Researcher: The binder, a nanobody, covers a patch of loops and strands on a CTCK domain-containing protein from Clupeocephala.

Target: MCFSFHLGTLDNKCTVQKNSTFLVSNGCISSAPVEITSCSGLCETSSIYSAEANALVHSCSCCQEMTTTKKEATLTCPDGSNISHSYIYIGSCGCKASDCSGQSTSLRRRRRRL

Starting nanobody: QVQLQESGGGLVQPGGSLRLSCTASESLFGALAIGWYRQISGKERELVARIITGSDVTDYSDSVKGRFTITRDNTKNTVYLQMNSLKRGDTAVYYCNALIPRGGRLVAIWGQGTQVTVSS

The two are predicted to dock like this:
Amino acid sequence: MCFSFHLGTLDNKCTVQKNSTFLVSNGCISSAPVEITSCSGLCETSSIYSAEANALVHSCSCCQEMTTTKKEATLTCPDGSNISHSYIYIGSCGCKASDCSGQSTSLRRRRRRL
Amino acid sequence: QVQLQESGGGLVQPGGSLRLSCTASESLFGALAIGWYRQISGKERELVARIITGSDVTDYSDSVKGRFTITRDNTKNTVYLQMNSLKRGDTAVYYCNALIPRGGRLVAIWGQGTQVTVSS
Repeated sequence: MCFSFHLGTLDNKCTVQKNSTFLVSNGCISSAPVEITSCSGLCETSSIYSAEANALVHSCSCCQEMTTTKKEATLTCPDGSNISHSYIYIGSCGCKASDCSGQSTSLRRRRRRL
Repeated sequence: QVQLQESGGGLVQPGGSLRLSCTASESLFGALAIGWYRQISGKERELVARIITGSDVTDYSDSVKGRFTITRDNTKNTVYLQMNSLKRGDTAVYYCNALIPRGGRLVAIWGQGTQVTVSS
């Protein structure tokens, strides 16, 4: 069974969301807010009868990053030192075929990689 | 909600001094960092000086090191920025900032800003 999570930006396509926030890592704090990115939006799912298979064929997709880059920020640590912190910046989002599985993965007892 | 109020901005000649104050509406106990940012016209807001409260380490931008000093008085919920040897390039709106953990989130609180103008 496939499902998608309902986000607050309903009826919108899968897109990049941007928010400025301070980065904190291991007590170290960025000097300024940095732009943090995420993917959110709706992606299609379907269950369609196939006469050739005599079965339902499932199609699931999830809103995911299509392109990424690495960016760097300088963080100041509690001891006064500076570190360089690498983070992922999403350039584009799209619907990718996936196992949108929160149910099927957890309930299946057959190990997929024995 | 914590509110921050800046004061002490104004017009000053090059080489002069100013002292900014930032008063919080309630205790900043538990804040991760408290300090000052500025926005020079046409530029993004930049760090000026901050205190990392767990260690009391001060963090200055290179452009103000040796000229500006940040201090705080926890009994008055107040953070001060002493600005000496002011230059025309220090003209900006100065904002107070506090980073506060709340409910598993990090909340950035900003004041409304105070104008500092360095001009003859």

What lies on that patch?

Modeller: Mainly the target's F22, I29 to S31, and T76 to G80. Numbering is sequential along each chain, without an antibody scheme. Every structure and binding outcome here is computed rather than measured.

Researcher: Is the binder mutation L99->G a gain, a loss or neutral?

Modeller: A predicted loss. L99, in CDR3, rests against the target's F22, and the mutant has no reliable pose. Glycine probably leaves that ring underpacked.

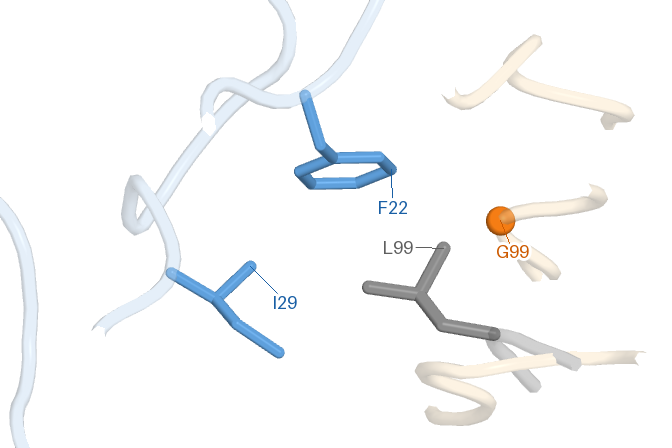
L99->G near F22 and I29, with the old side chain gray, the new one orange and target residues blue. Dashes in these pictures mark polar contacts in a single prediction; only those that persist from model to model count as bonds in the text.

Researcher: True or false: L99->Q would favor binding.

Modeller: False; it is predicted to disfavor binding strongly, and the pose is again uncertain. Glutamine offers bulk but is polar, so the target's F22 seems to want a hydrophobic neighbor.

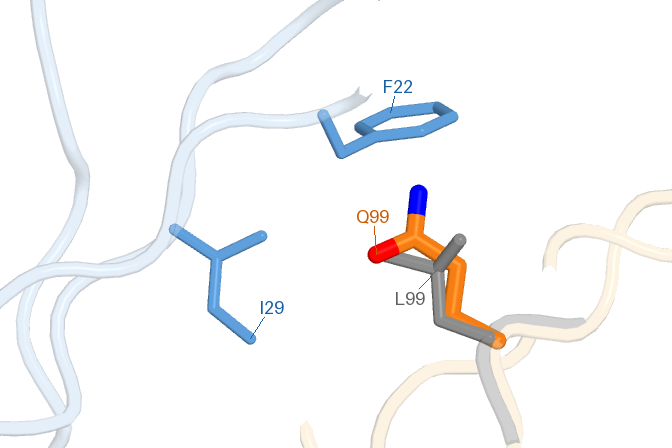
L99->Q overlaid on the earlier pose, near the target's F22 and I29.

Researcher: Is R50->K worth synthesizing for tighter binding?

Modeller: No, it is predicted to bind far worse. R50, in CDR2, hydrogen-bonds to the backbone of the target's I29 and S30 and leans on I29. The mutant cannot be placed confidently. Lysine keeps the charge but presumably cannot replace arginine's broad array of hydrogen-bond donors.

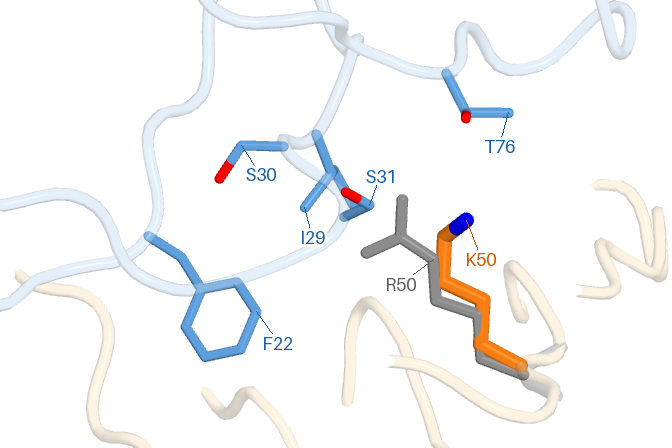
R50->K overlaid on the earlier pose, near the target's I29, S30 and S31.

Researcher: True or false: R50->S binds less tightly than the running best.

Modeller: True, much less tightly in the prediction, with no dependable pose. Serine is probably too short to reach that backbone.

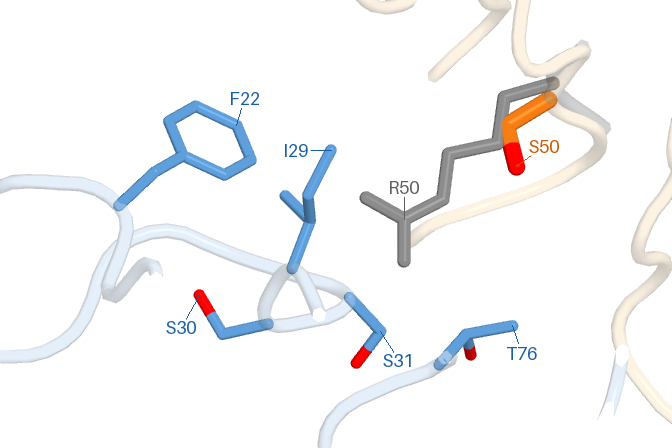
R50->S overlaid on the earlier pose, near the target's I29, S30 and S31.

Researcher: Gain, loss or neutral for I52->S with S55->F?

Modeller: A predicted loss, with placement unresolved. In CDR2, I52 touches the target's T76, while S55 lies against the target's P78 and hydrogen-bonds to its backbone. Losing either the hydrophobic bulk or the hydroxyl could be responsible.

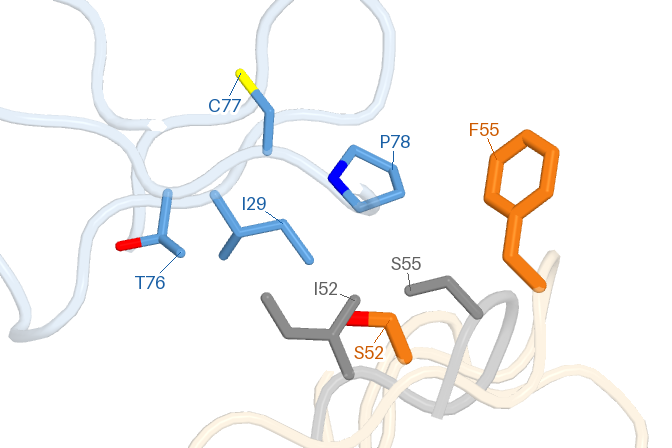
I52->S and S55->F near the target's I29, T76, C77 and P78.

Researcher: Would A33->W with R50->L favor binding?

Modeller: No, the predictions strongly disfavor it and settle on no pose. A33, in CDR1, only grazes the target's I29. Leucine lacks R50's hydrogen-bonding group, which could suffice to explain this, so tryptophan's effect is unknown.

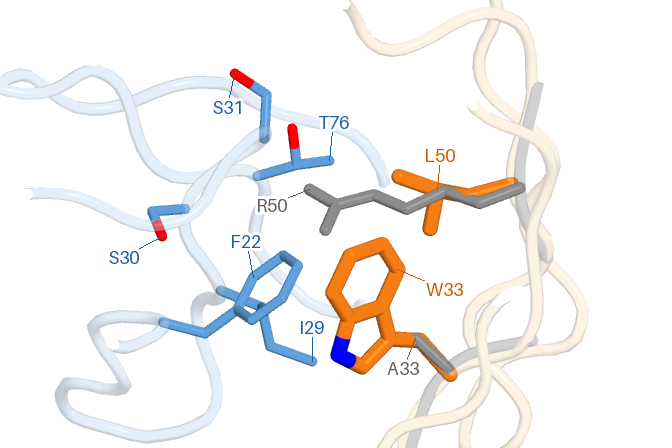
A33->W and R50->L overlaid on the earlier pose, near the target's I29, S30 and S31.

Researcher: Is L32->F with D59->N worth making?

Modeller: No, predicted binding is far worse, and the pose uncertain. L32, in CDR1, brushes the target's V24 and I29. D59, in CDR2, touches and hydrogen-bonds to the target's T76. Asparagine drops the charge and might weaken that bond, but either mutation could contribute.

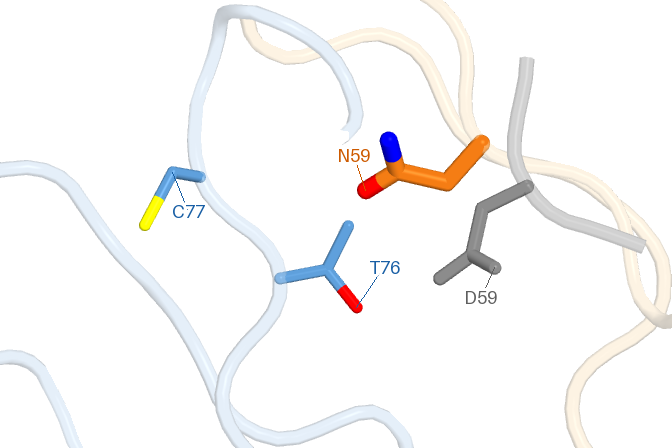
D59->N near the target's T76 and C77.

Researcher: Does D59->N with A108->Y bind less tightly than the running best?

Modeller: Yes, much less tightly as modelled, without a trustworthy pose. A108, in CDR3, sits against the target's F22, where tyrosine may not fit. Both pairs containing D59->N fare badly, which casts suspicion on it without isolating it.

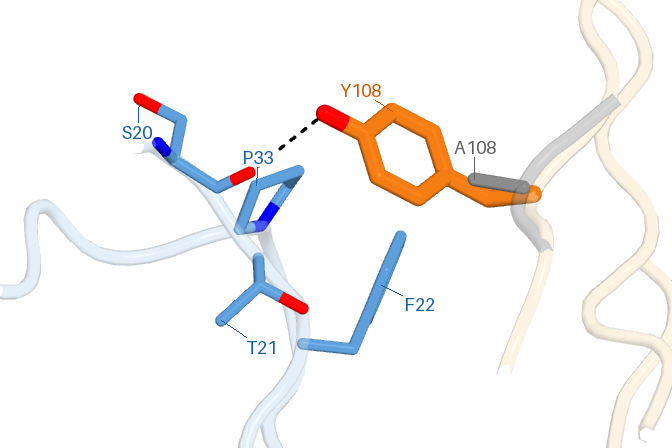
A108->Y near the target's T21, F22 and P33.

Researcher: How would you label I52->V?

Modeller: A predicted loss, with no firm placement. Valine is one carbon shorter and may fall short of the target's T76, which isoleucine reaches.

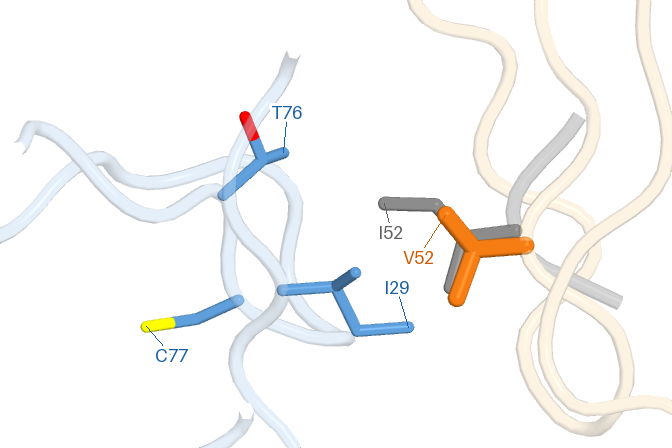
I52->V near the target's I29, T76 and C77.

Researcher: True or false: L32->F alone would favor binding.

Modeller: False; it is predicted to disfavor binding, and the pose is unclear. Leucine's light touch on the target's V24 and I29 need not mean there is room for a ring. The loss is smaller than with D59->N included, suggesting that asparagine adds its own cost.

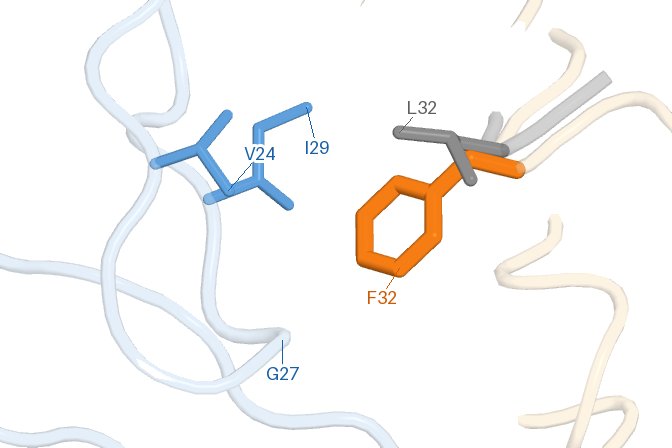
L32->F near the target's V24, G27 and I29.

Researcher: Is S55->I with L106->F worth synthesizing?

Modeller: No, it is expected to bind worse and has no convincing pose. Isoleucine lacks serine's hydroxyl for bonding to the target's P78 backbone. L106, in CDR3, skims the target's F22 and V24, where a ring could crowd. The effects cannot be separated.

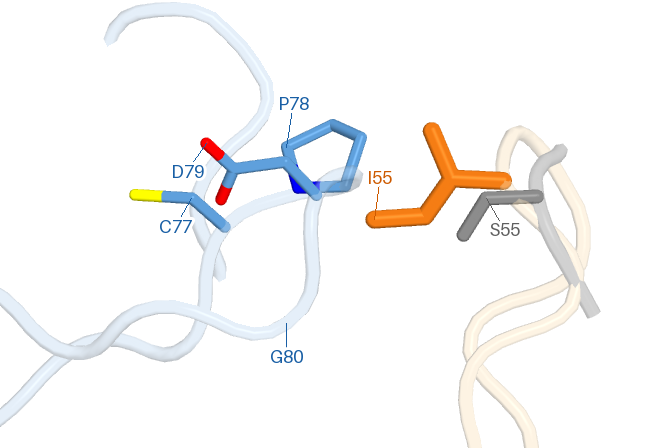
S55->I overlaid on the earlier pose, near the target's P78, D79 and G80.

Researcher: True or false: I52->F binds less tightly than the running best.

Modeller: False; it is predicted to bind more tightly and becomes the running best. Where isoleucine meets only the target's T76, phenylalanine also reaches I29, C77 and P78, apparently bridging two stretches of the chain with its flat, hydrophobic ring. The binder's L32 also settles against I29, and its V57 against P78 and D79.

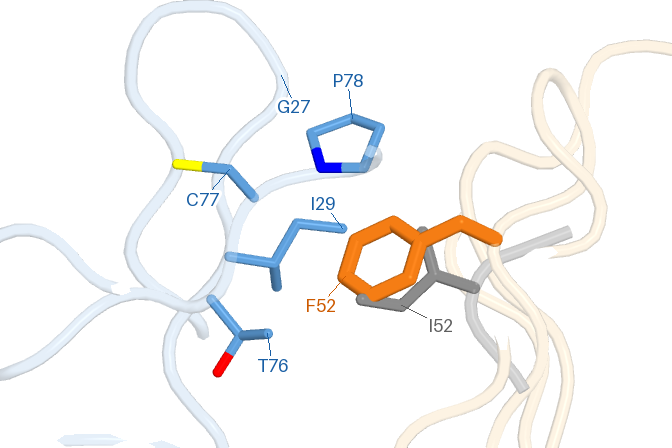
I52->F near the target's I29, T76, C77 and P78.

Researcher: Gain, loss or neutral for F52->W?

Modeller: A predicted loss, so F52 stays. Tryptophan touches the same target residues, so contacts alone do not explain it. Its larger ring may fit less comfortably.

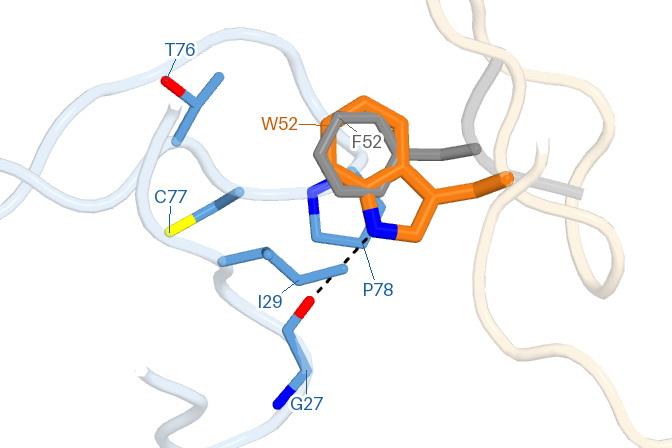
F52->W near the target's I29, T76, C77 and P78.

Researcher: Would R50->F with S55->Y favor binding?

Modeller: No, predicted binding falls sharply and the pose becomes unreliable. Both residues that hydrogen-bond to the target's backbone from CDR2 are replaced. The loss resembles those of the other R50 mutants, though tyrosine may contribute.

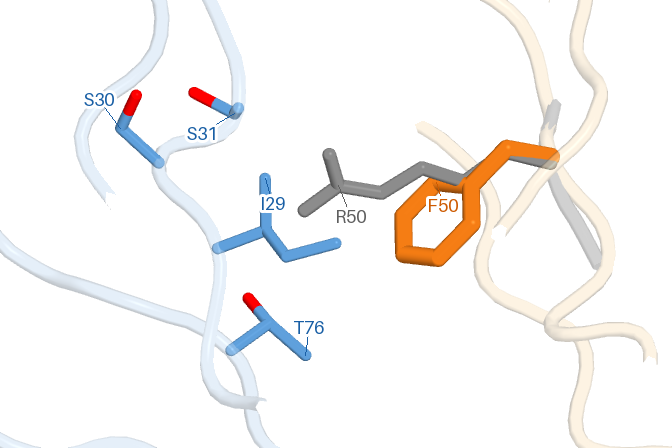
R50->F overlaid on the earlier pose, near the target's I29, S30 and S31.

Researcher: Is V57->F with P101->L worth making?

Modeller: Yes, likely worth it: predicted binding improves, and both mutations join the running best. In CDR2, V57 touches the target's P78 and D79, whereas F57 lies against P78 and G80, whose lack of a side chain may suit a flat ring. Position 101, in CDR3, makes no consistent contact before or after, but could affect loop shape, so neither mutation gets sole credit. The binder's L106 gains contact with F22, while L32 loosens from I29 and D59 from T76.

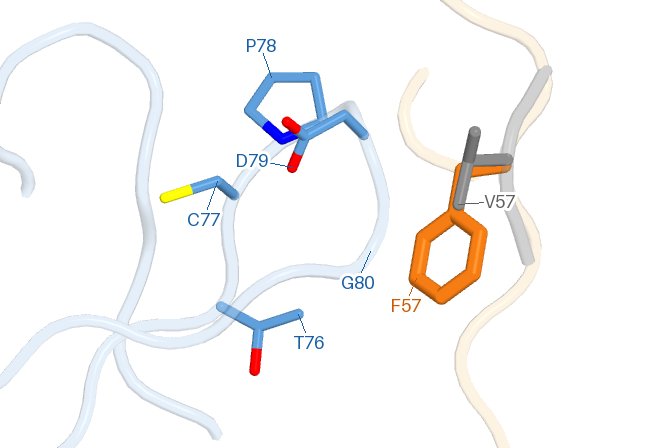
V57->F near the target's P78, D79 and G80.

Researcher: Does G54->S with L106->P bind less tightly than the running best?

Modeller: No, it is predicted to bind more tightly, and both are carried forward. In CDR2, G54 has no lasting contact, and serine just brushes the target's P78. L106 rests on the target's F22 and V24, while proline keeps only V24. Contacts hardly explain the gain; either mutation might steady its loop by restricting the backbone.

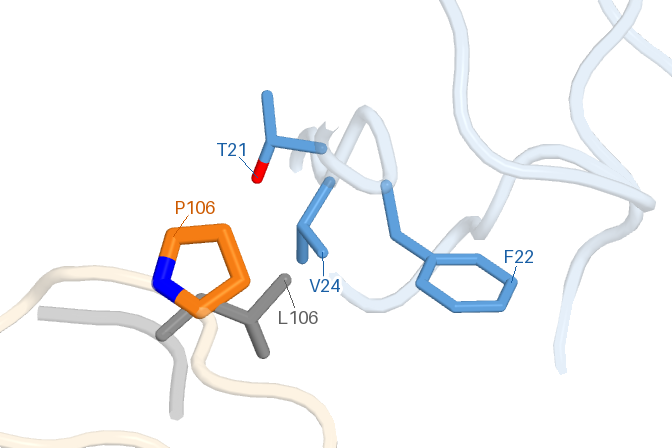
L106->P near the target's T21, F22 and V24.

Researcher: How would you label S55->Y with D59->N?

Modeller: A predicted loss. Tyrosine still touches the target's P78 but loses serine's backbone hydrogen bond, a plausible cause, though not an isolated one. Position 59 only grazes the target's T76 either way, and the binder's framework Y37 loses its packing against S31.

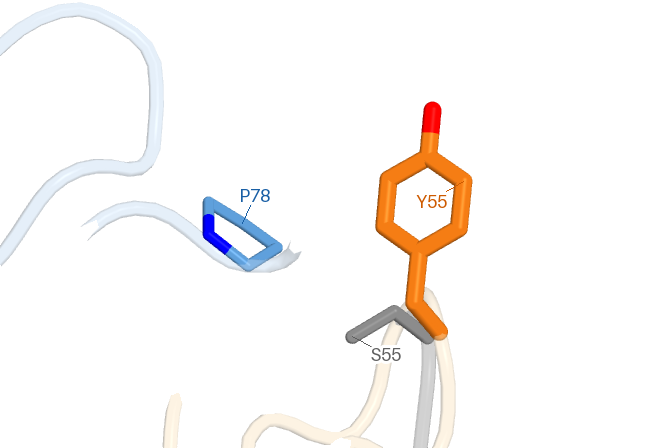
S55->Y near the target's P78.

Researcher: Which design comes out best overall?

Modeller: The one carrying I52->F, G54->S, V57->F, P101->L and L106->P. It is predicted to bind far better than the start, with moderate confidence in the interface.

Its sequence: QVQLQESGGGLVQPGGSLRLSCTASESLFGALAIGWYRQISGKERELVARIFTSSDFTDYSDSVKGRFTITRDNTKNTVYLQMNSLKRGDTAVYYCNALILRGGRPVAIWGQGTQVTVSS

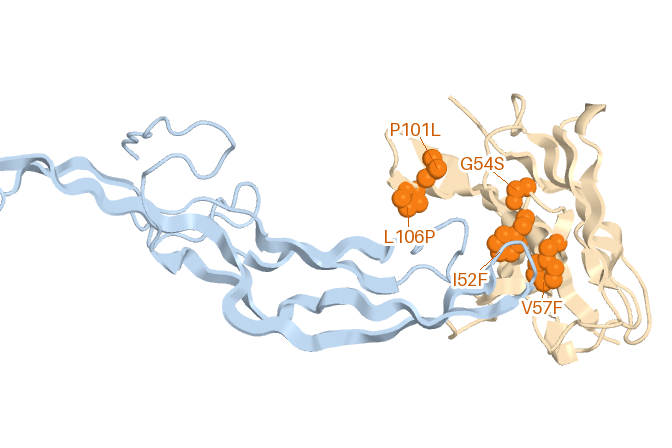
The final complex, with the target pale blue, the binder pale orange and side chains that differ from the start as orange spheres.

Researcher: What does this target want from a binder?

Modeller: The predictions favor hydrophobic cover plus hydrogen bonds to its backbone. The binder's L99, A108 and framework Y37 and W110 surround the target's F22, while L32 and P106 meet V24. F52 spans the target's I29 and T76 to P78, and F57 covers P78 and G80. R50 bonds to the backbone at I29 and S30, Y37 at S31, and S55 at P78.

They favor keeping arginine at 50 and leucine at 99, and using phenylalanine at 52 rather than valine or tryptophan. They disfavor phenylalanine at 32. Bulky replacements at 55, tyrosine at 108 and asparagine at 59 also look best avoided, though that evidence comes only from paired mutations.